# Mutations in a minibinder against a Wolbachia JAB domain-containing protein

The target was a JAB domain-containing protein from an unclassified Wolbachia, and the sequence used may be only one domain of it. The site lay mainly on two helical stretches. Nothing was assayed: all structures and all effects on binding were predicted by a model.

Target: MKHKKYFDTRLPITNDSKKLAEYLMEQSDREHLRVFYMDERHYLLAEEVYDIFKIDETAIYTRKLMEQGLRVGASSMIVSHNYPEREAPTEGDVSIVRKLVIACPSVEIDLVDYKTVTEYGCFSFKKQGLIQEGYTIIWKDEVVWKDDKEYKNAIREDNYKVEKLH

Starting binder, 71 residues: MKSRKEYFLELVKEFDDDLEEVIKYISDEDIEEVDEVVEYAEDYSGGDPEFVVEVAVLALLRLKYKKERRQ

One stretch of the site presented target R63, M66, E67, L70 and R71. The other presented K99, I102, P105, S106 and V107, followed by E108 in a loop. The binder faced them with helices 3 and 4. Every mutation was in the binder, and each mutant was made from and compared with the working design, the best one up to that point.

## F15E/Y40F/S45V

Binder F15, in helix 1, grazed target R63. In helix 3, Y40 rested against target I102 and P105, and S45 brushed I102. The mutant was predicted to associate about as readily as the starting design and was not kept. E15 formed a salt bridge with R63 and V45 leaned on I102, but F40 only skimmed I102 and I138, so gains and losses may have cancelled.

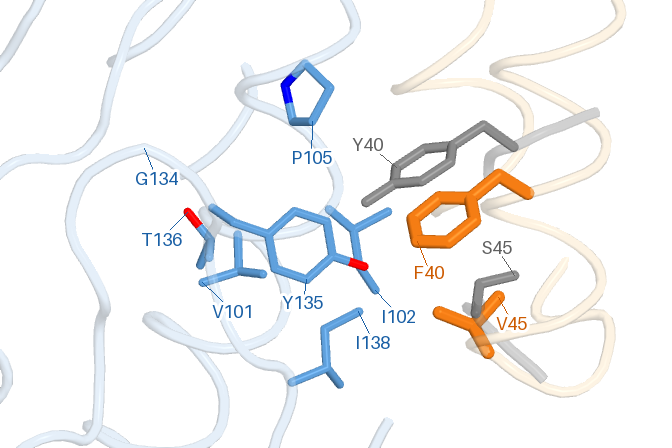
Y40F and S45V near target I102, P105 and I138, with old side chains in gray, new ones in orange and target residues in blue. Dashes in these pictures mark polar contacts in a single prediction; some don't hold up in repeat predictions, and the text doesn't count them.

## L61Y/R62Y/R69D

In helix 4, L61 touched target E67, while R62 lay along L70 and V107 and formed a salt bridge with E108. R69 hydrogen-bonded to the target backbone at L70 and R71. The computed verdict was a large loss, and the mutant could not be placed reliably. Removing the charge partner of E108 was a plausible cause, though the three mutations were not separated.

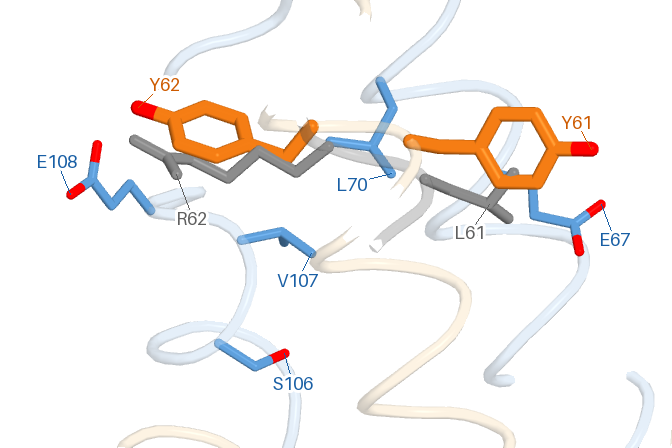
R62Y and L61Y near target E67, L70 and E108, with the mutant laid onto the earlier design's pose.

## F51L/V55Y

F51, in helix 4, covered target K99 and I102, and V55 just reached S106. With these mutations, the complex was expected to be less stable. Its arrangement was uncertain. Leucine may have offered too little surface in place of the ring, or tyrosine may have been too bulky at position 55.

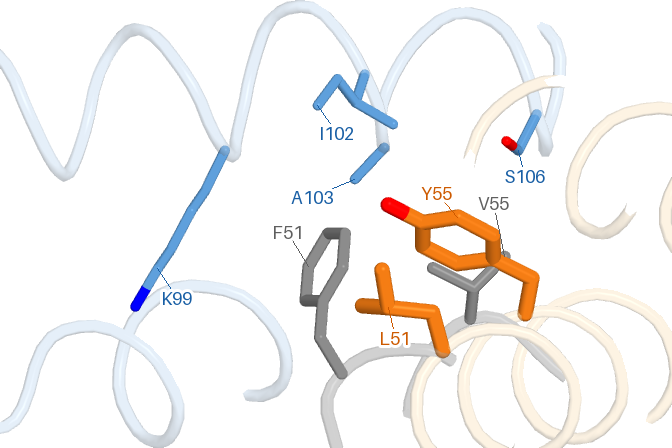
V55Y and F51L beside target K99, I102, A103 and S106.

## F15H/Y40F

F15 lay at the edge of target R63, and Y40 met I102 and P105. Following these mutations, the binder was predicted to bind more strongly, and it became the working design. H15 hydrogen-bonded to R63, while F40 kept both nonpolar contacts without the hydroxyl. Binder R62 gained a hydrogen bond to the target backbone at S106, and Y65 lost its bond to R71. Since Y40F had also appeared in a neutral mutant, its benefit, if any, seemed to depend on the accompanying mutations.

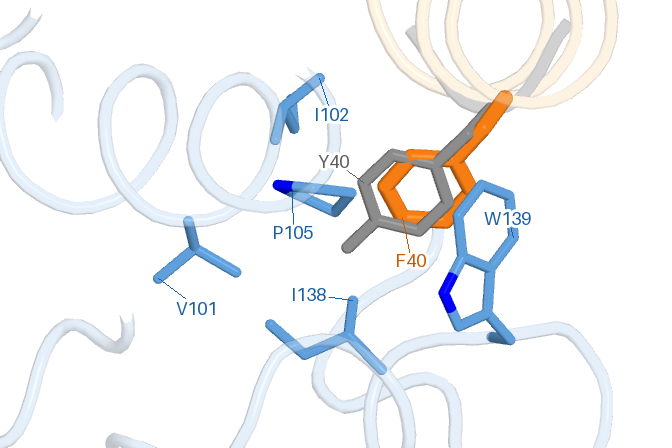
Y40F beside target I102 and P105, with the old binder laid onto the new pose.

## F40W/F51M

Both phenylalanines touched target I102, with F40 also reaching P105 and F51 reaching K99. The mutant was modelled as a weaker binder than the working design. The pose shifted: W40 moved to S106, M51 retained only I102, and binder V37 left P105 and S106. New contacts, including a salt bridge from binder D16 to target R63, did not compensate. The two phenyl rings probably fitted around I102 better than a larger indole and a flexible chain.

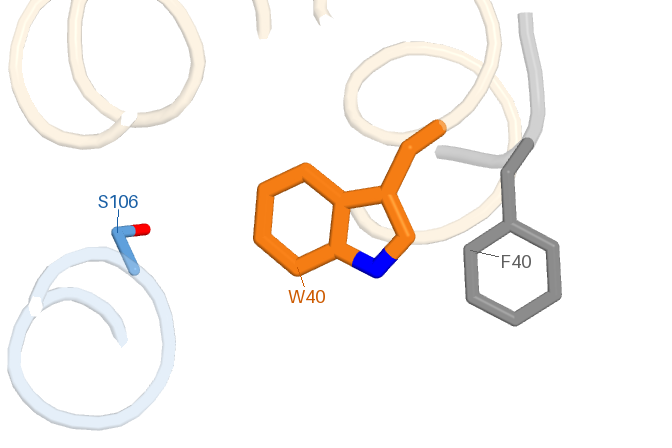
F40W near target S106, with the old binder laid onto the new pose.

## Y44E/L58Y/L61M

Y44, in helix 3, touched target I102 and made a backbone hydrogen bond with R98. In helix 4, L58 contacted R63, M66 and V107, and L61 contacted E67. The mutant was predicted to associate more readily, and all three mutations were carried forward. Y58 spread across T62, R63, M66 and A103 and hydrogen-bonded to the R63 backbone, while E44 and M61 stayed against I102 and E67, respectively. The ring's wider reach across both target helices offered a likely explanation, but it was not tested alone.

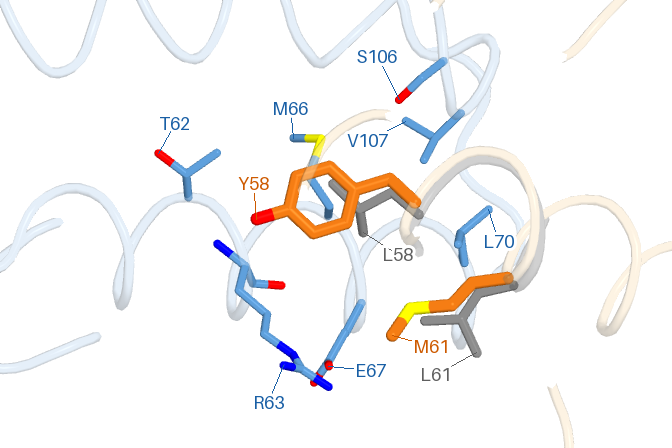
L58Y and L61M among target T62, R63, M66 and E67.

## L9A/I23V

Neither L9, in helix 1, nor I23, in helix 2, had a lasting contact with the target. The predicted effect was about neutral, and the working design stood. The smaller side chains also stayed clear of the target, consistent with positions outside the interface.

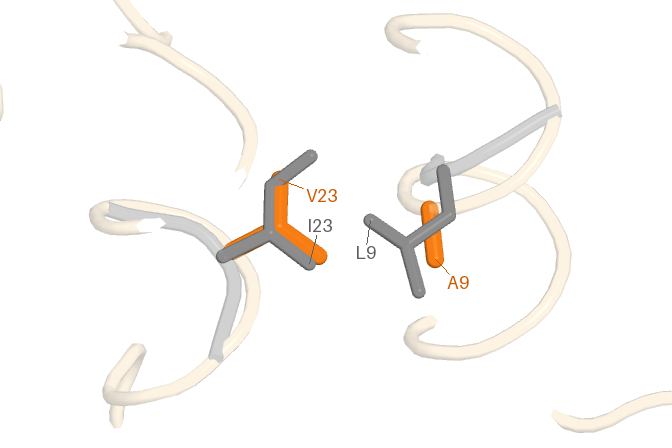
L9A and I23V, with no target residue close enough to be drawn.

## F40H/E54V

F40 sat against target I102, and E54, in helix 4, lightly touched R63. With both replaced, the complex was expected to be far less stable. No dependable binding mode emerged. A polar imidazole may have suited the isoleucine poorly, and valine removed a negative charge near the arginine.

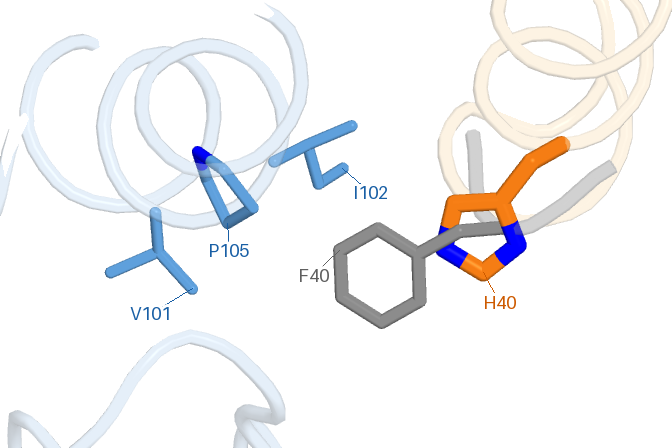
F40H near target V101, I102 and P105.

## E44F/F51M/Y65E

E44 and F51 both met target I102, and F51 also met K99. Y65, in helix 4, lay over L70 and R71. After these mutations, predicted binding was much weaker, and the binder's position was unresolved. This was another unfavorable mutant lacking F51, which suggested that its ring mattered, although the other mutations could have contributed.

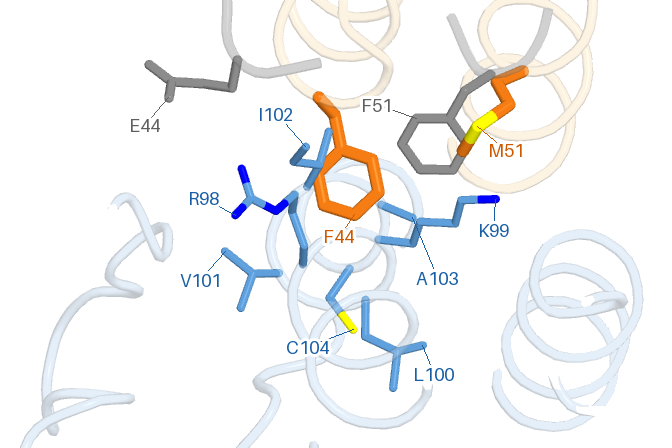
E44F and F51M near target R98, K99 and I102, with the mutant laid onto the earlier design's pose.

## Y58F/R62D

Y58 spanned target T62, R63, M66 and A103 and bonded to the R63 backbone. R62 touched L70 and V107, bonded to the S106 backbone and paired with E108. The mutant was computed to be the weaker binder. F58 lost the hydrogen bond and the T62 contact. D62 still touched L70 and V107 but made neither polar interaction, and it placed an acid where a base had complemented E108. That reversal was the likelier liability.

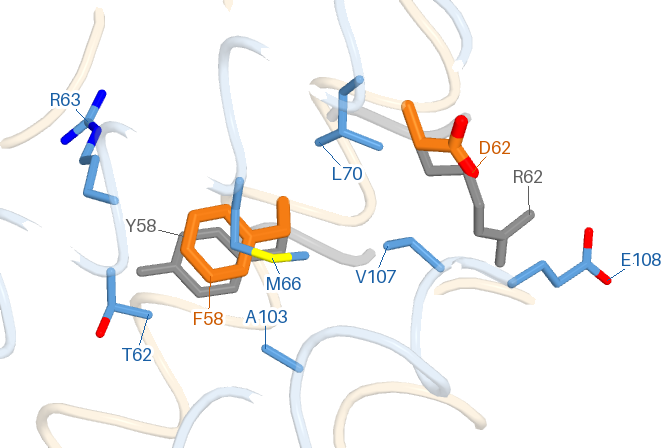
Y58F and R62D among target R63, M66, L70, V107 and E108.

## I23V/R69A

I23 lay away from the target, whereas R69 hydrogen-bonded to the backbone of target L70 and R71. The mutant was predicted to associate about as readily as the working design, which was retained. Neither new residue made a persistent contact. The R69 bonds therefore appeared dispensable, perhaps because water could replace them at the edge of the site.

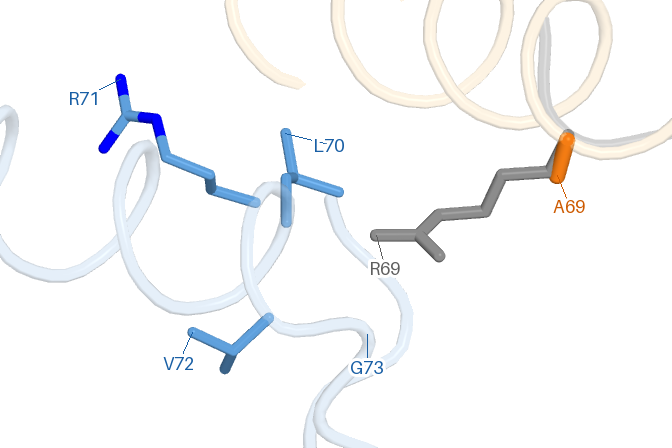
R69A beside target L70, R71, V72 and G73.

## L11I/V37S

L11, in helix 1, had no regular target contact, and V37, in helix 3, rested on target S106. The model returned a gain, and the mutant became the working design. I11 remained off the interface and S37 still met S106. A small polar side chain might suit a neighboring serine, but the contacts did not explain the improvement.

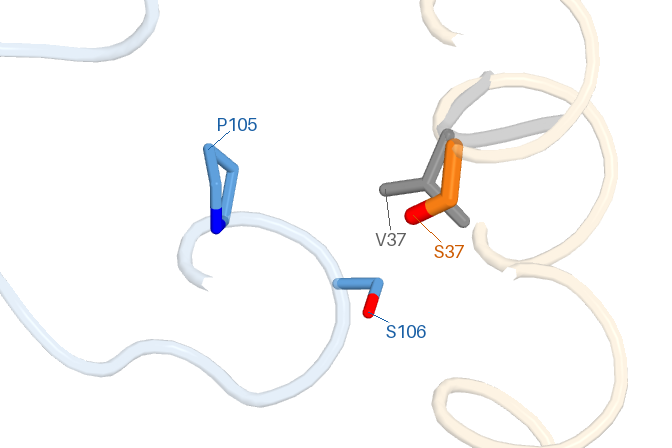
V37S beside target P105 and S106.

## D48I/E54Q/R69Y

D48, in a loop, and E54 had no sustained target contacts in this design, while R69 bonded to the backbone of target L70. The mutated complex was expected to be much less stable, and its geometry could not be trusted. The former contacts accounted poorly for this, since R69 had already been replaced without penalty. Removing two acids may have disturbed the binder's loop or weakened its attraction to basic residues such as target R63.

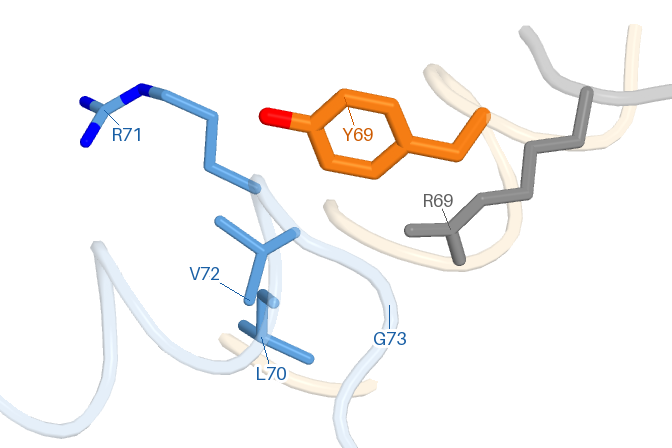
R69Y near target L70, R71, V72 and G73.

## E44I/Y58S/A59Y

E44 touched target I102, Y58 covered T62, R63, M66 and A103 and bonded to the R63 backbone, and A59, in helix 4, grazed S106. Following these mutations, the binder was predicted to bind far more weakly. S58 retained only M66. I44 stayed on I102, and Y59 pressed against S106, which binder S37 no longer touched. Binder E50 gained a salt bridge with target K99, but the lost surface at position 58 and possible crowding at 59 may have outweighed it.

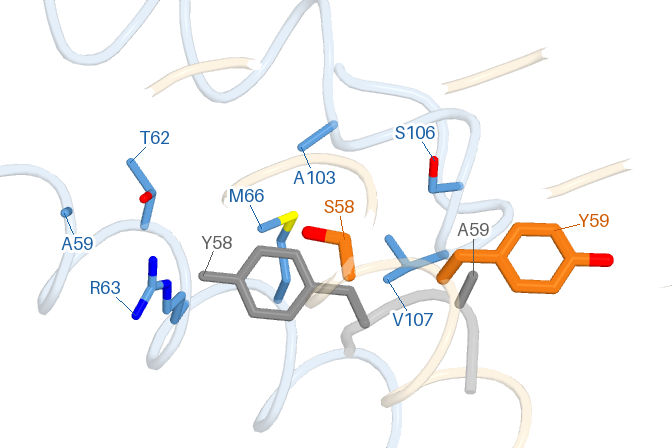
Y58S and A59Y among target T62, R63, M66, A103 and S106.

## A41I/A59K/Y65V

A41, in helix 3, made slight contact with target I102, as A59 did with S106. Y65 lay against L70 and R71. The mutant was modelled as much the weaker binder and had no credible placement. Enlarging two alanines may have crowded the interface or the binder's own helices, and the share due to Y65V was unknown.

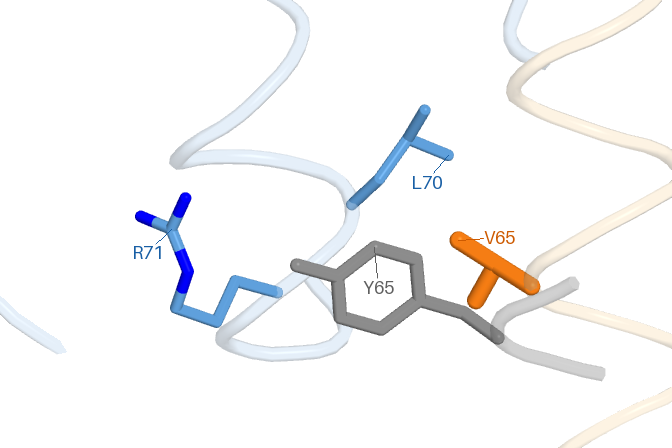
Y65V beside target L70 and R71.

## S37H/R69A

S37 touched target S106, and R69 bonded to the L70 backbone. Predicted association was essentially unchanged, and the mutant was not adopted. H37 reached P105 as well as S106, but binder R62 lost its hydrogen bond to the S106 backbone, possibly an even trade. A69 had no stable contact, again at no evident cost.

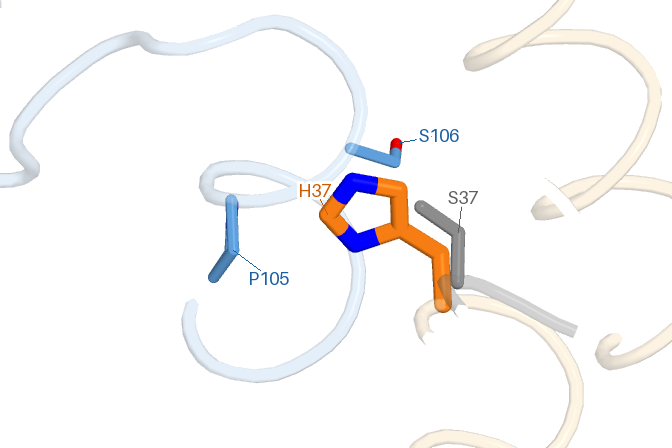
S37H next to target P105 and S106.

## E44I/A59S

E44 lay against target I102, and A59 was marginally in contact with S106. The computed result was a large loss. Both new residues kept those contacts, and salt bridges even appeared from binder D16 to target R63 and from binder E50 to target K99. The contacts thus left the loss unexplained. Glutamate may have suited the nearby target R98 and K99 better than isoleucine, or position 59 may have tolerated little besides alanine.

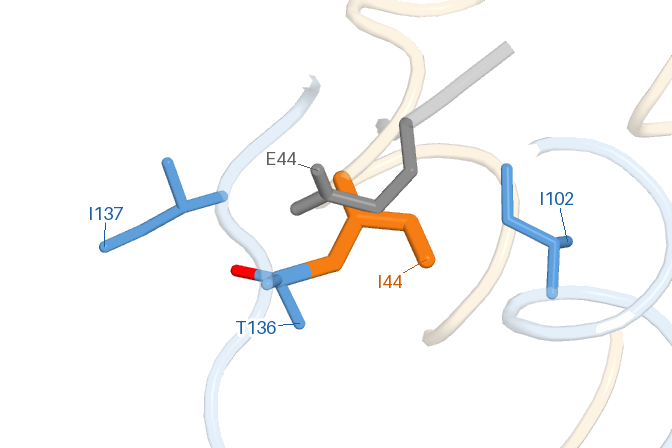
E44I near target I102, T136 and I137.

## S37H/Y58F/Y65E

S37 met target S106, Y58 covered T62, R63, M66 and A103 and bonded to the R63 backbone, and Y65 covered L70 and R71. With these mutations, the complex was expected to be about as stable as before, so none was kept. F58 held the same four neighbors without the hydrogen bond, suggesting that the ring mattered more than the hydroxyl and that R62D had caused the earlier loss with Y58F. E65 left the interface. H37 added P105 and binder K66 paired with target E108, which may have offset this and the loss of the bond from binder R62 to S106.

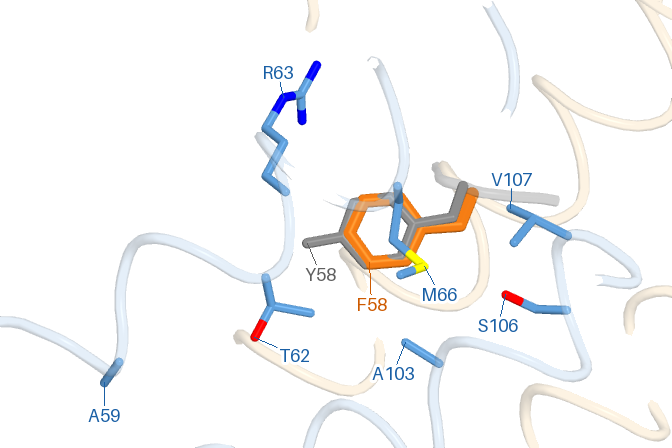
Y58F among target T62, R63, M66 and A103.

## H15L/D17P/S37H

In this design, neither H15 nor D17, in helix 2, contacted the target consistently, and S37 touched target S106. Following these mutations, the binder was predicted to bind more strongly, and it became the working design. L15 made a backbone hydrogen bond with target R63, and binder E54 formed a salt bridge with the same arginine. H37 again added P105, while binder R62 lost its bond to S106. Because S37H had appeared in two neutral mutants, the gain more probably involved H15L or D17P. P17 stayed off the target but may have stiffened the start of its helix.

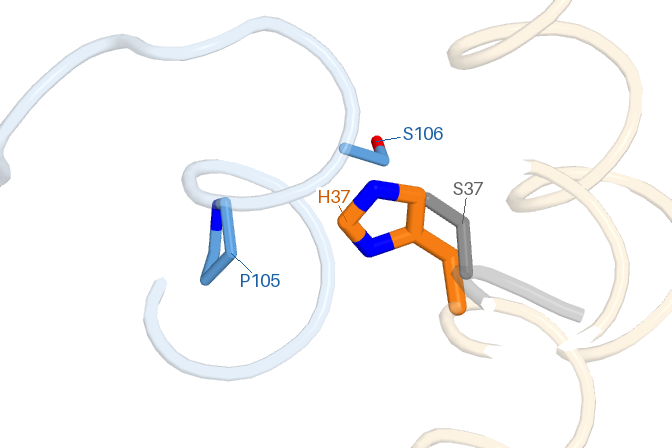
S37H against target P105 and S106.

## Final design

The H15L/D17P/S37H mutant was the best overall. It was predicted to bind far better than the starting design, with a confidently modelled interface, and differed from it by L11I/F15L/D17P/V37H/Y40F/Y44E/L58Y/L61M.

Final binder: MKSRKEYFLEIVKELDPDLEEVIKYISDEDIEEVDEHVEFAEDESGGDPEFVVEVAVYALMRLKYKKERRQ

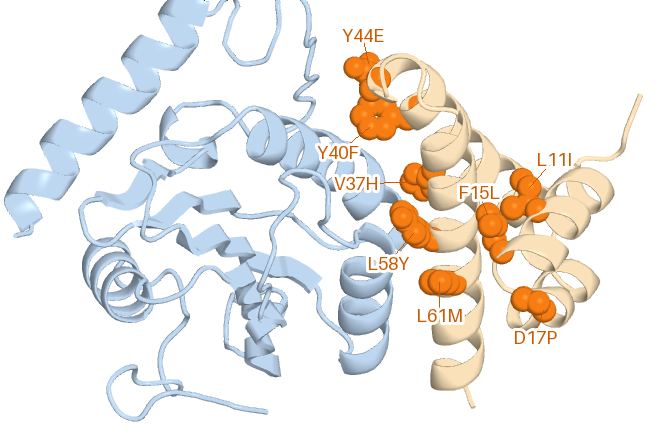
The whole final complex, with the target in pale blue, the binder in pale orange and side chains that differ from the start as orange spheres.

## What the predictions favored

The predictions favored aromatic rings at the center of the interface: phenylalanines at binder positions 40 and 51 against target I102, and tyrosine or phenylalanine at 58 across T62, R63, M66 and A103. They also favored complementary charges, with binder R62 lying along target L70 and V107 to reach E108, and binder E54 near target R63. Binder E44 beside I102 and R98, and M61 beside E67, belonged to the preferred combination.

The rim was more permissive. Position 37 accepted valine, serine or histidine against target S106, R69 could become alanine, and Y65 was replaceable in one combination.

Mutants fared worse in the model when they replaced F51, R62, E54, E44 or A59, or put tryptophan or histidine at 40 or serine at 58. These mutations always came with others, so each is a caution without individual proof. New salt bridges did not rescue unfavorable mutants, and the predictions favored preserving the central rings and existing charge pairs before adding contacts.